# Fitting a helical minibinder to a VapC45 PIN-like domain

The target, a VapC45 PIN-like domain-containing protein from Betaproteobacteria, presents a largely helical site where aromatic and aliphatic side chains lie among charged ones. A binder must cover the greasy surface without crowding it or stranding polar groups away from water. All structures and binding effects described here come from computation, not experiment.

Target sequence: MKFLLDHNLPPVWAKGLNAFSANQFDGKSFTQVVALRDKFHHGTADVEWLKALGDEGGWAVVSADFFRSKGNAEREMIRRQGLNVFVLNKAWHKSHTFWPRTAQLLLWWPEIVRQANSVQASAFEVPWKTSSKFIGLKL

Starting binder, 69 residues: NRVERIRRGGNPFIKAVLEAEREEAEAAGEDMEEVAKRLKRAYKEQVKSMDKALAELAKQLEAEGKLDE

Structure prediction before any mutation:
Amino acid sequence: MKFLLDHNLPPVWAKGLNAFSANQFDGKSFTQVVALRDKFHHGTADVEWLKALGDEGGWAVVSADFFRSKGNAEREMIRRQGLNVFVLNKAWHKSHTFWPRTAQLLLWWPEIVRQANSVQASAFEVPWKTSSKFIGLKL
Amino acid sequence: NRVERIRRGGNPFIKAVLEAEREEAEAAGEDMEEVAKRLKRAYKEQVKSMDKALAELAKQLEAEGKLDE
């Protein structure tokens, strides 16, 4: 599984997560994390890169956006392409600085990788507390 | 415990982040001796920041009875 970080997440997380993930997962479960700005041209519309990921196959998306404010086109593309999407909810960026958020991400990351490999065409909210479970999203 | 597993992976995380910054500075034509000094200091500061965040996380998990999973 390949993971794309949407532009509303720190791009440096892609570099860190690749290093953190090294030798933790088999090559079927995890290949790489890529920041959106490193794969797509600046100004590529969300619908366009969502379609490209679906056409390529083997991608999951991690974002801080529920795609509500961008209209139905992005949600429809996610559904049509059968993408797995993980959304870090508002709690992540409301009250937490970079390093607390990073520590929490690393705690969640094995669960995100496992879930992305266990389901298809599914969207989840990732709550702040790791004692919580993924919350199903209807996109 | 879960926090100790993250601690072992945290330094590779920070090193990868700072290596990406080093590459950007090199591409920008910065003085690489100055960049190396800056990044060495940044590494120490980021390790301390991660350790503080992990200590707070461990305290929260212990209060919930979930530290030893």

The binder meets the site with two helices. Substitutions always refer to the binder, and each trial is compared with the parent sequence, the best design up to that point.

## Trial 1: A16S

The A16S variant's predicted affinity for the target drops sharply. In the parent sequence, A16 of helix 1 rests against target K15; with serine, the binder cannot be placed reliably. A hydroxyl may be costly to bury here, and serine also favors helices less than alanine does.

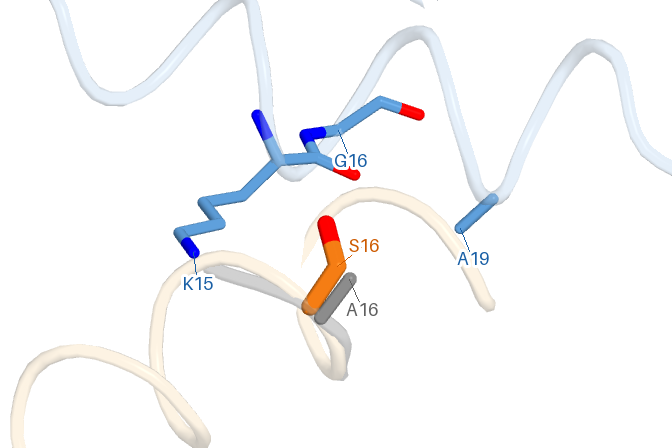
A16S on the parent's pose near target K15, G16 and A19, with the old side chain gray, the new one orange and target residues blue. Only one of the repeated predictions is pictured each time, with dashes for its possible hydrogen bonds; the text counts only contacts that most of the models share.

## Trial 2: A20F

The sequence containing A20F is predicted to bind far more loosely. Binder A20, a turn further along, also touches target K15. The variant has no dependable pose, so crowding by the much larger ring is only an inference.

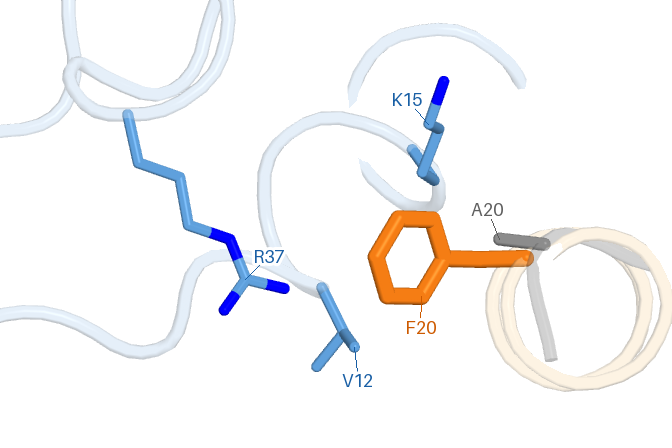
A20F on the parent's pose, with target V12, K15 and R37.

## Trial 3: A16Q and V17A

When A16Q and V17A are modeled together, the complex is strongly destabilized, and its arrangement becomes uncertain. Glutamine adds polar bulk beside target K15, while alanine trims the side chain that meets target V12. Either could be responsible.

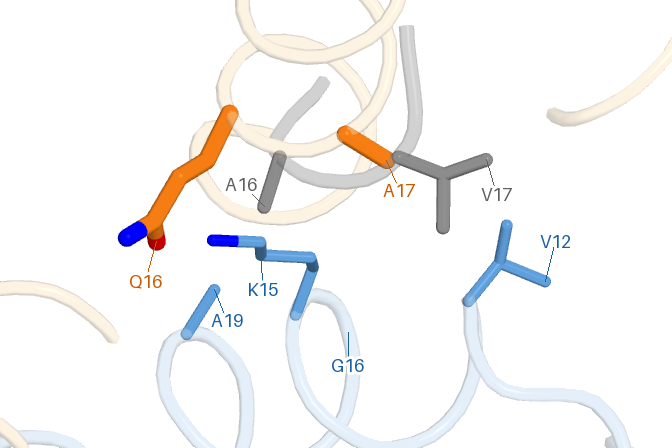
A16Q and V17A on the parent's pose, with target V12, K15, G16 and A19.

## Trial 4: E24W and L57S

For E24W with L57S, predicted binding worsens greatly. The pair removes the salt bridge from E24 on helix 1 to target R37, and the leucine on helix 2 that covers target L107. No trustworthy pose remains, and the two losses cannot be weighed separately.

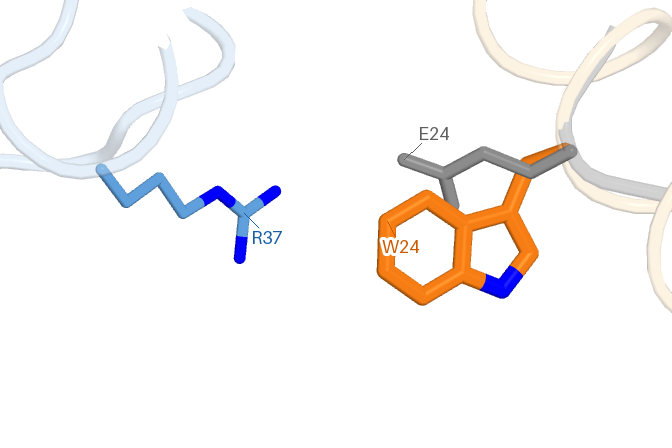
E24W on the parent's pose, with target R37.

## Trial 5: A16E

The modeled interface after A16E is much less stable. Glutamate might in principle pair with target K15, but the binder finds no convincing placement. Every replacement tried for A16 is larger and more polar, which suggests a snug spot suited to a methyl group.

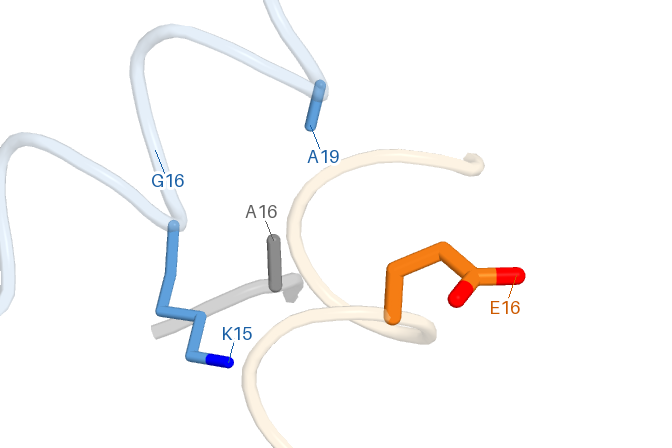
A16E on the parent's pose, with target K15, G16 and A19.

## Trial 6: F13L and L57N

The variant carrying F13L and L57N has a far lower predicted affinity and no settled pose. Binder F13 originally lies among target W13, G16, L17, W99, T102 and L106. Leucine may fill that space poorly, but asparagine also puts a polar group where L57 meets target L107, so blame is unresolved.

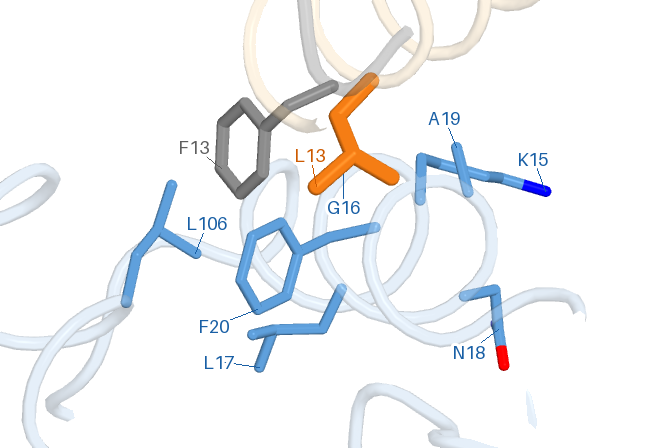
F13L on the parent's pose, with target K15, G16, L17, A19, F20 and L106.

## Trial 7: L61F

The sequence containing L61F is expected to bind much more loosely. L61, on helix 2, only grazes target L107 and T130, yet phenylalanine leaves the binder's placement in doubt. Such faint contacts do not explain so large an effect.

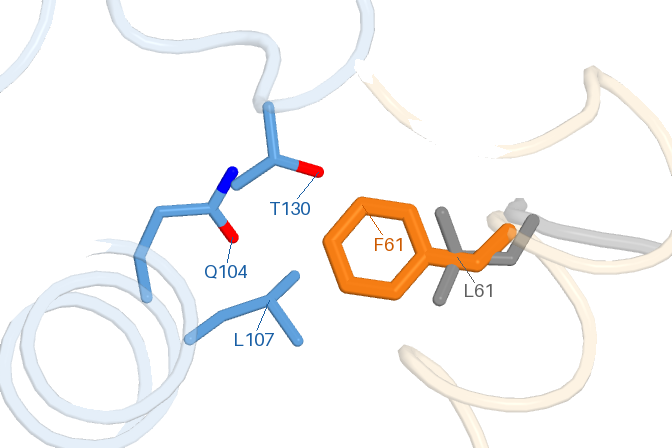
L61F on the parent's pose, with target Q104, L107 and T130.

## Trial 8: G10A

When G10A is modeled, the complex is greatly stabilized. Neither residue at this helix 1 position makes lasting contact with the target, so the benefit is presumably indirect: alanine restricts a flexible backbone and may steady the segment presenting binder F13. G10A enters the parent sequence.

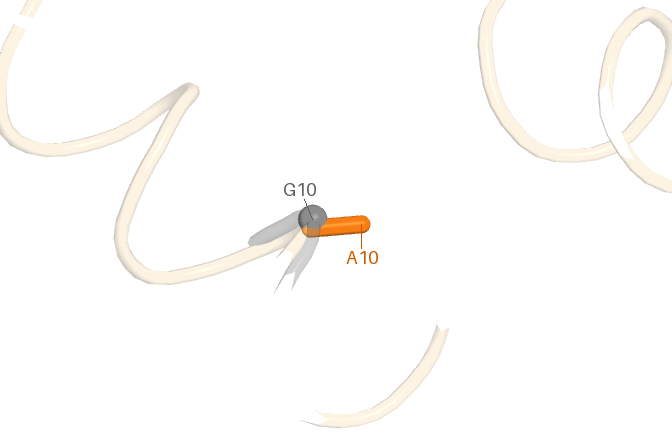
G10A, with no target residue close enough to be drawn.

## Trial 9: R2K and V17Y

With R2K and V17Y, predicted binding improves. In the current parent, R2 merely brushes target L107 and T130, whereas K2 forms a salt bridge with target E111. Y17 keeps valine's contact with target V12 and extends to the aromatic target residues F98 and W99. Binder S49 also gains contact with target P100. Either substitution could contribute, and both are carried forward.

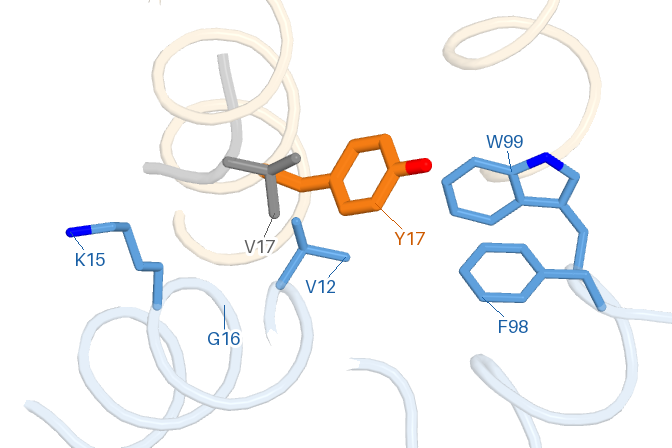
V17Y, with target V12, K15, G16, F98 and W99.

## Trial 10: Y17F

The interface after Y17F is predicted to be far less stable. The ring still touches target F98 but leaves V12 and W99, and the whole binder shifts. K2 loses its bridge to target E111, and binder I6 and F13 part from target F20. New contacts, from binder F13 to target W13 and W99 and from binder A16 to target V12, evidently do not compensate.

The hydroxyl may help orient a large ring here, although no hydrogen bond is seen to support this. Y17 stays.

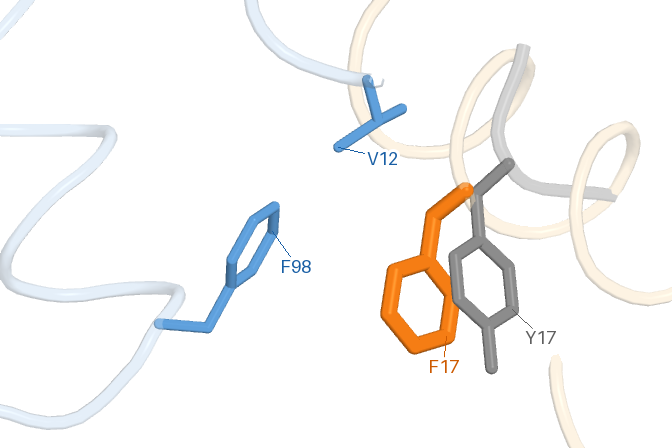
Y17F, with the parent laid onto the variant's pose and target V12 and F98 drawn.

## Trial 11: Q46F

The Q46F variant's predicted affinity increases. Q46, on helix 2, touches only target W99; phenylalanine keeps that contact and reaches target T102 and L106. A nonpolar ring plausibly covers this greasy patch better than an amide. Elsewhere, binder R5 gains hydrogen bonds to target Q24, including its backbone. Q46F joins the parent sequence.

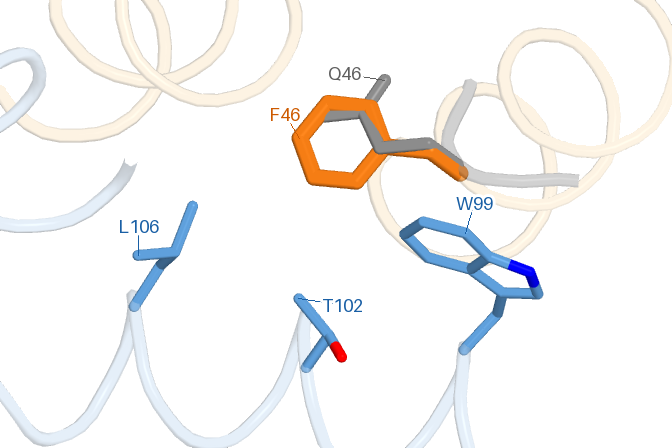
Q46F, with target W99, T102 and L106.

## Trial 12: Y17V

The sequence containing Y17V is predicted to bind about as tightly as the parent. Valine retains target V12 while giving up F98 and W99, so neither ring nor hydroxyl is essential with F46 present. Contact with target V12, shared by valine and tyrosine but lost by phenylalanine, may matter more. The parent keeps Y17.

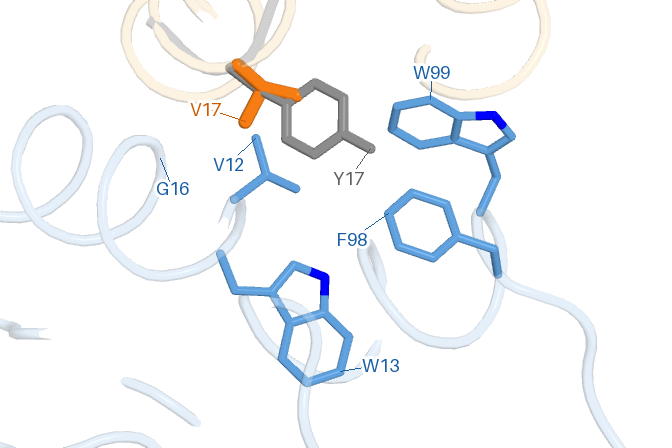
Y17V, with target V12, W13, G16, F98 and W99.

## Trial 13: K2M and E45S

When K2M and E45S are modeled together, the complex is essentially unaffected. M2 trades the salt bridge with target E111 for nonpolar contact with target P110, while S45 on helix 2 touches target W99 as glutamate does. The bridge appears replaceable, at least in this pairing. Neither substitution is kept.

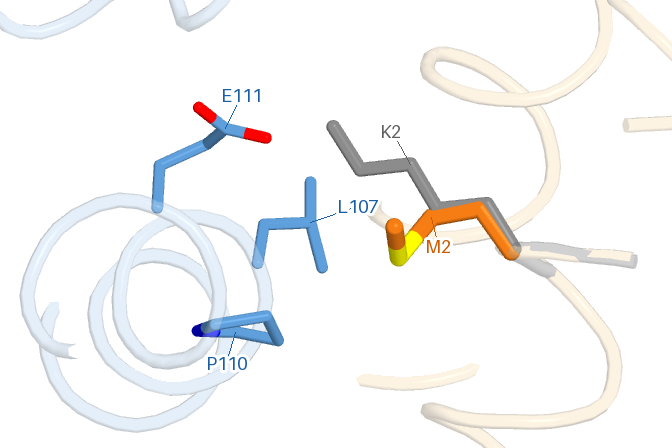
K2M, with target L107, P110 and E111.

## Trial 14: F13I

For F13I, predicted binding worsens markedly. Isoleucine holds on to target G16, F20 and L106 but no longer reaches L17 or T102. Binder R5 loses its hydrogen bonds to target Q24, and binder A20 leaves target K15. On helix 2, Q60 gains contact with target T130 and E64 bridges to target K133, without making up the deficit.

A broad, flat ring apparently fills this hollow better than a branched chain, consistent with the earlier F13L pair. F13 stays.

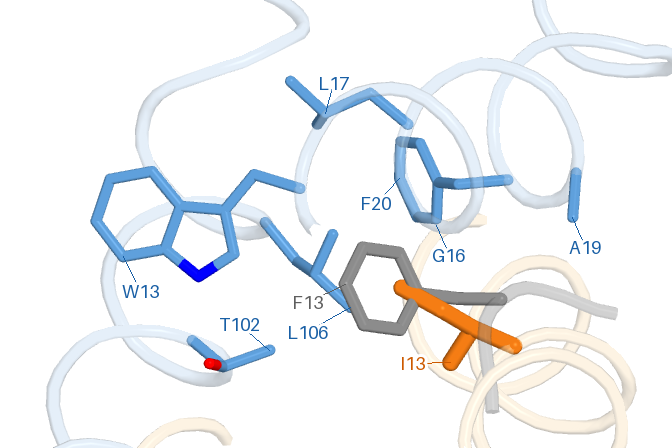
F13I, with target W13, G16, L17, A19, F20, T102 and L106.

## Trial 15: E64D

The modeled interface after E64D is about as stable as before. E64, late in helix 2, only skims target S131, and the shorter aspartate has no persistent contact. This edge position seems to contribute little, and the parent is unchanged.

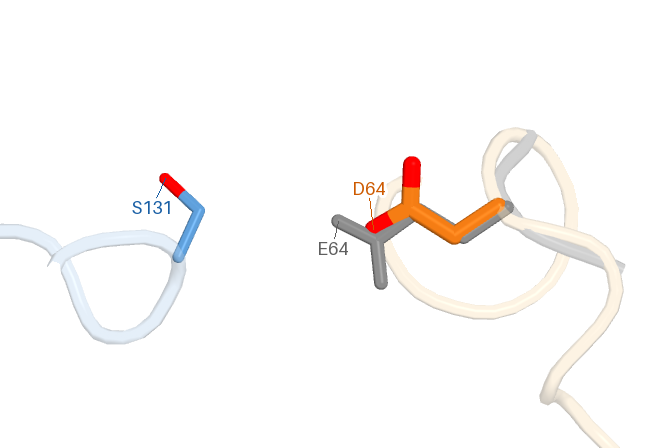
E64D, with target S131.

## Trial 16: Y17K and E24K

The variant with Y17K and E24K shows a steep fall in predicted affinity, and no credible pose emerges. One lysine replaces the ring lying against target V12, F98 and W99; the other turns the acidic partner of target R37 into a like charge. Charge burial and repulsion are both plausible causes, and neither substitution is retained.

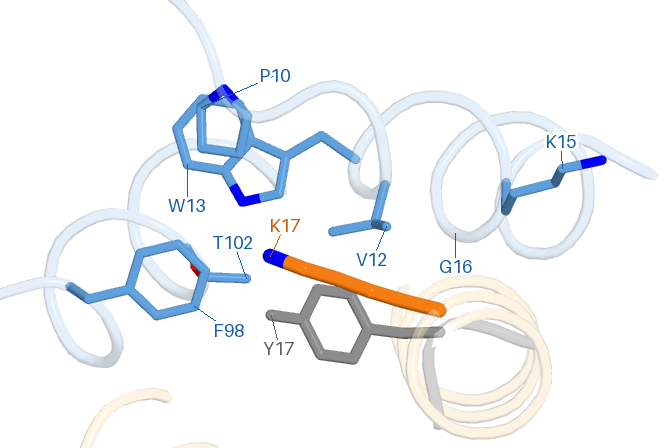
Y17K on the parent's pose, with target V12, W13, K15, G16, F98 and T102.

## Trial 17: S49A

The sequence containing S49A is expected to bind with roughly unchanged tightness. Alanine touches target W99 and P100 from helix 2 just as serine does, suggesting the hydroxyl adds little. S49 remains in the parent.

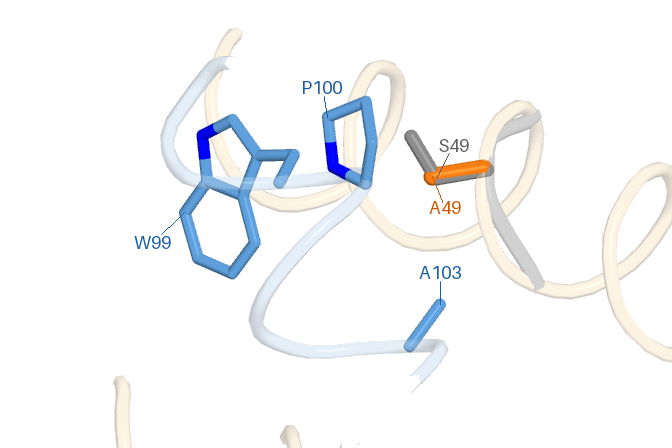
S49A, with target W99, P100 and A103.

## Trial 18: S49F

When S49F is modeled, the complex is about equally stable. The ring meets the same target residues, W99 and P100, and finds no new partner. The position probably opens toward solvent, leaving room for bulk without rewarding it. The substitution is not adopted.

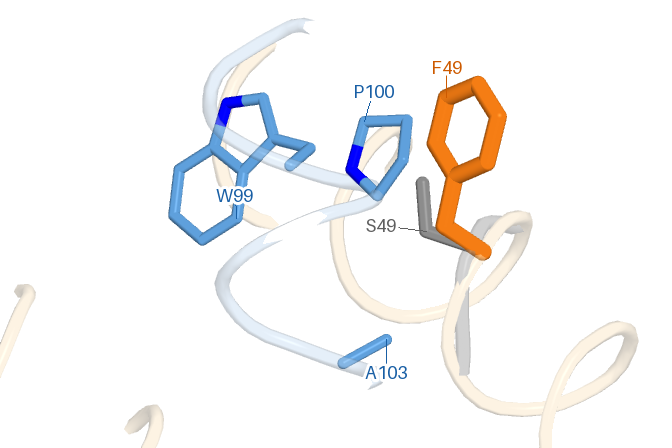
S49F, with target W99, P100 and A103.

## Trial 19: M50I

With M50I, predicted binding holds. Both side chains lie against target A103 and L106 from helix 2, so nonpolar character seems to matter more here than exact shape. The parent keeps M50.

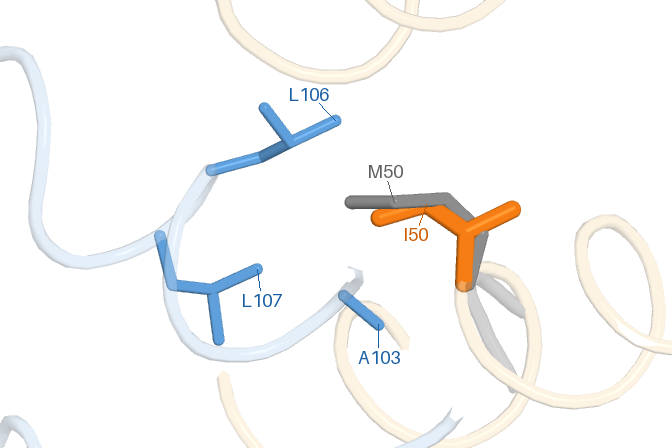
M50I, with target A103, L106 and L107.

## The resulting design

The best design is the parent sequence established in trial 11, carrying R2K, G10A, V17Y and Q46F. Its interface is modeled with confidence, and its predicted binding is far better than that of the starting binder.

Final sequence: NKVERIRRGANPFIKAYLEAEREEAEAAGEDMEEVAKRLKRAYKEFVKSMDKALAELAKQLEAEGKLDE

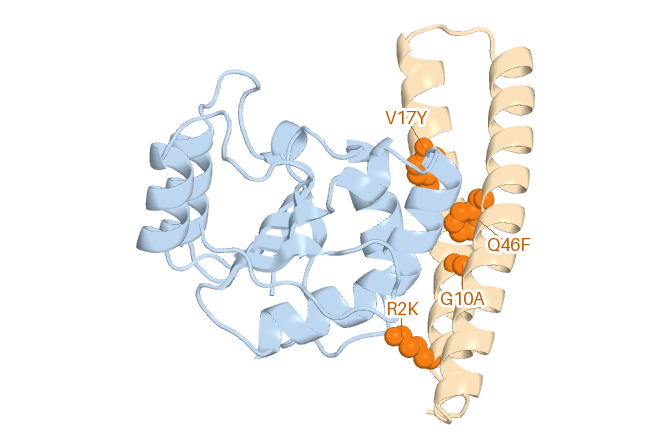
The whole final complex, with the target pale blue, the binder pale orange and side chains that differ from the start as orange spheres.

## What this target wants from a binder

The predictions favor a nonpolar core built around binder F13, set among target G16, L17, F20, T102 and L106, and binder F46, covering target W99, T102 and L106. Position 17 suits tyrosine or valine, both of which reach target V12. Binder I6, I14, M50 and L57 extend the greasy surface, with isoleucine also acceptable at 50. Away from the target, alanine is preferred to glycine at binder position 10.

Around this core, the modeled binder pairs E24 with target R37, K2 with target E111 and R5 with target Q24. E24 is prudent to keep, though it is never changed alone. Binder positions 2, 45, 49 and 64 tolerate the alternatives tried.

The predictions argue against isoleucine at binder position 13, phenylalanine at 17 and, as tested in the starting design, larger polar residues at 16 or phenylalanine at 20 or 61. Polar residues at 57 and lysines at 17 and 24 are also suspect, although that evidence comes only from paired substitutions.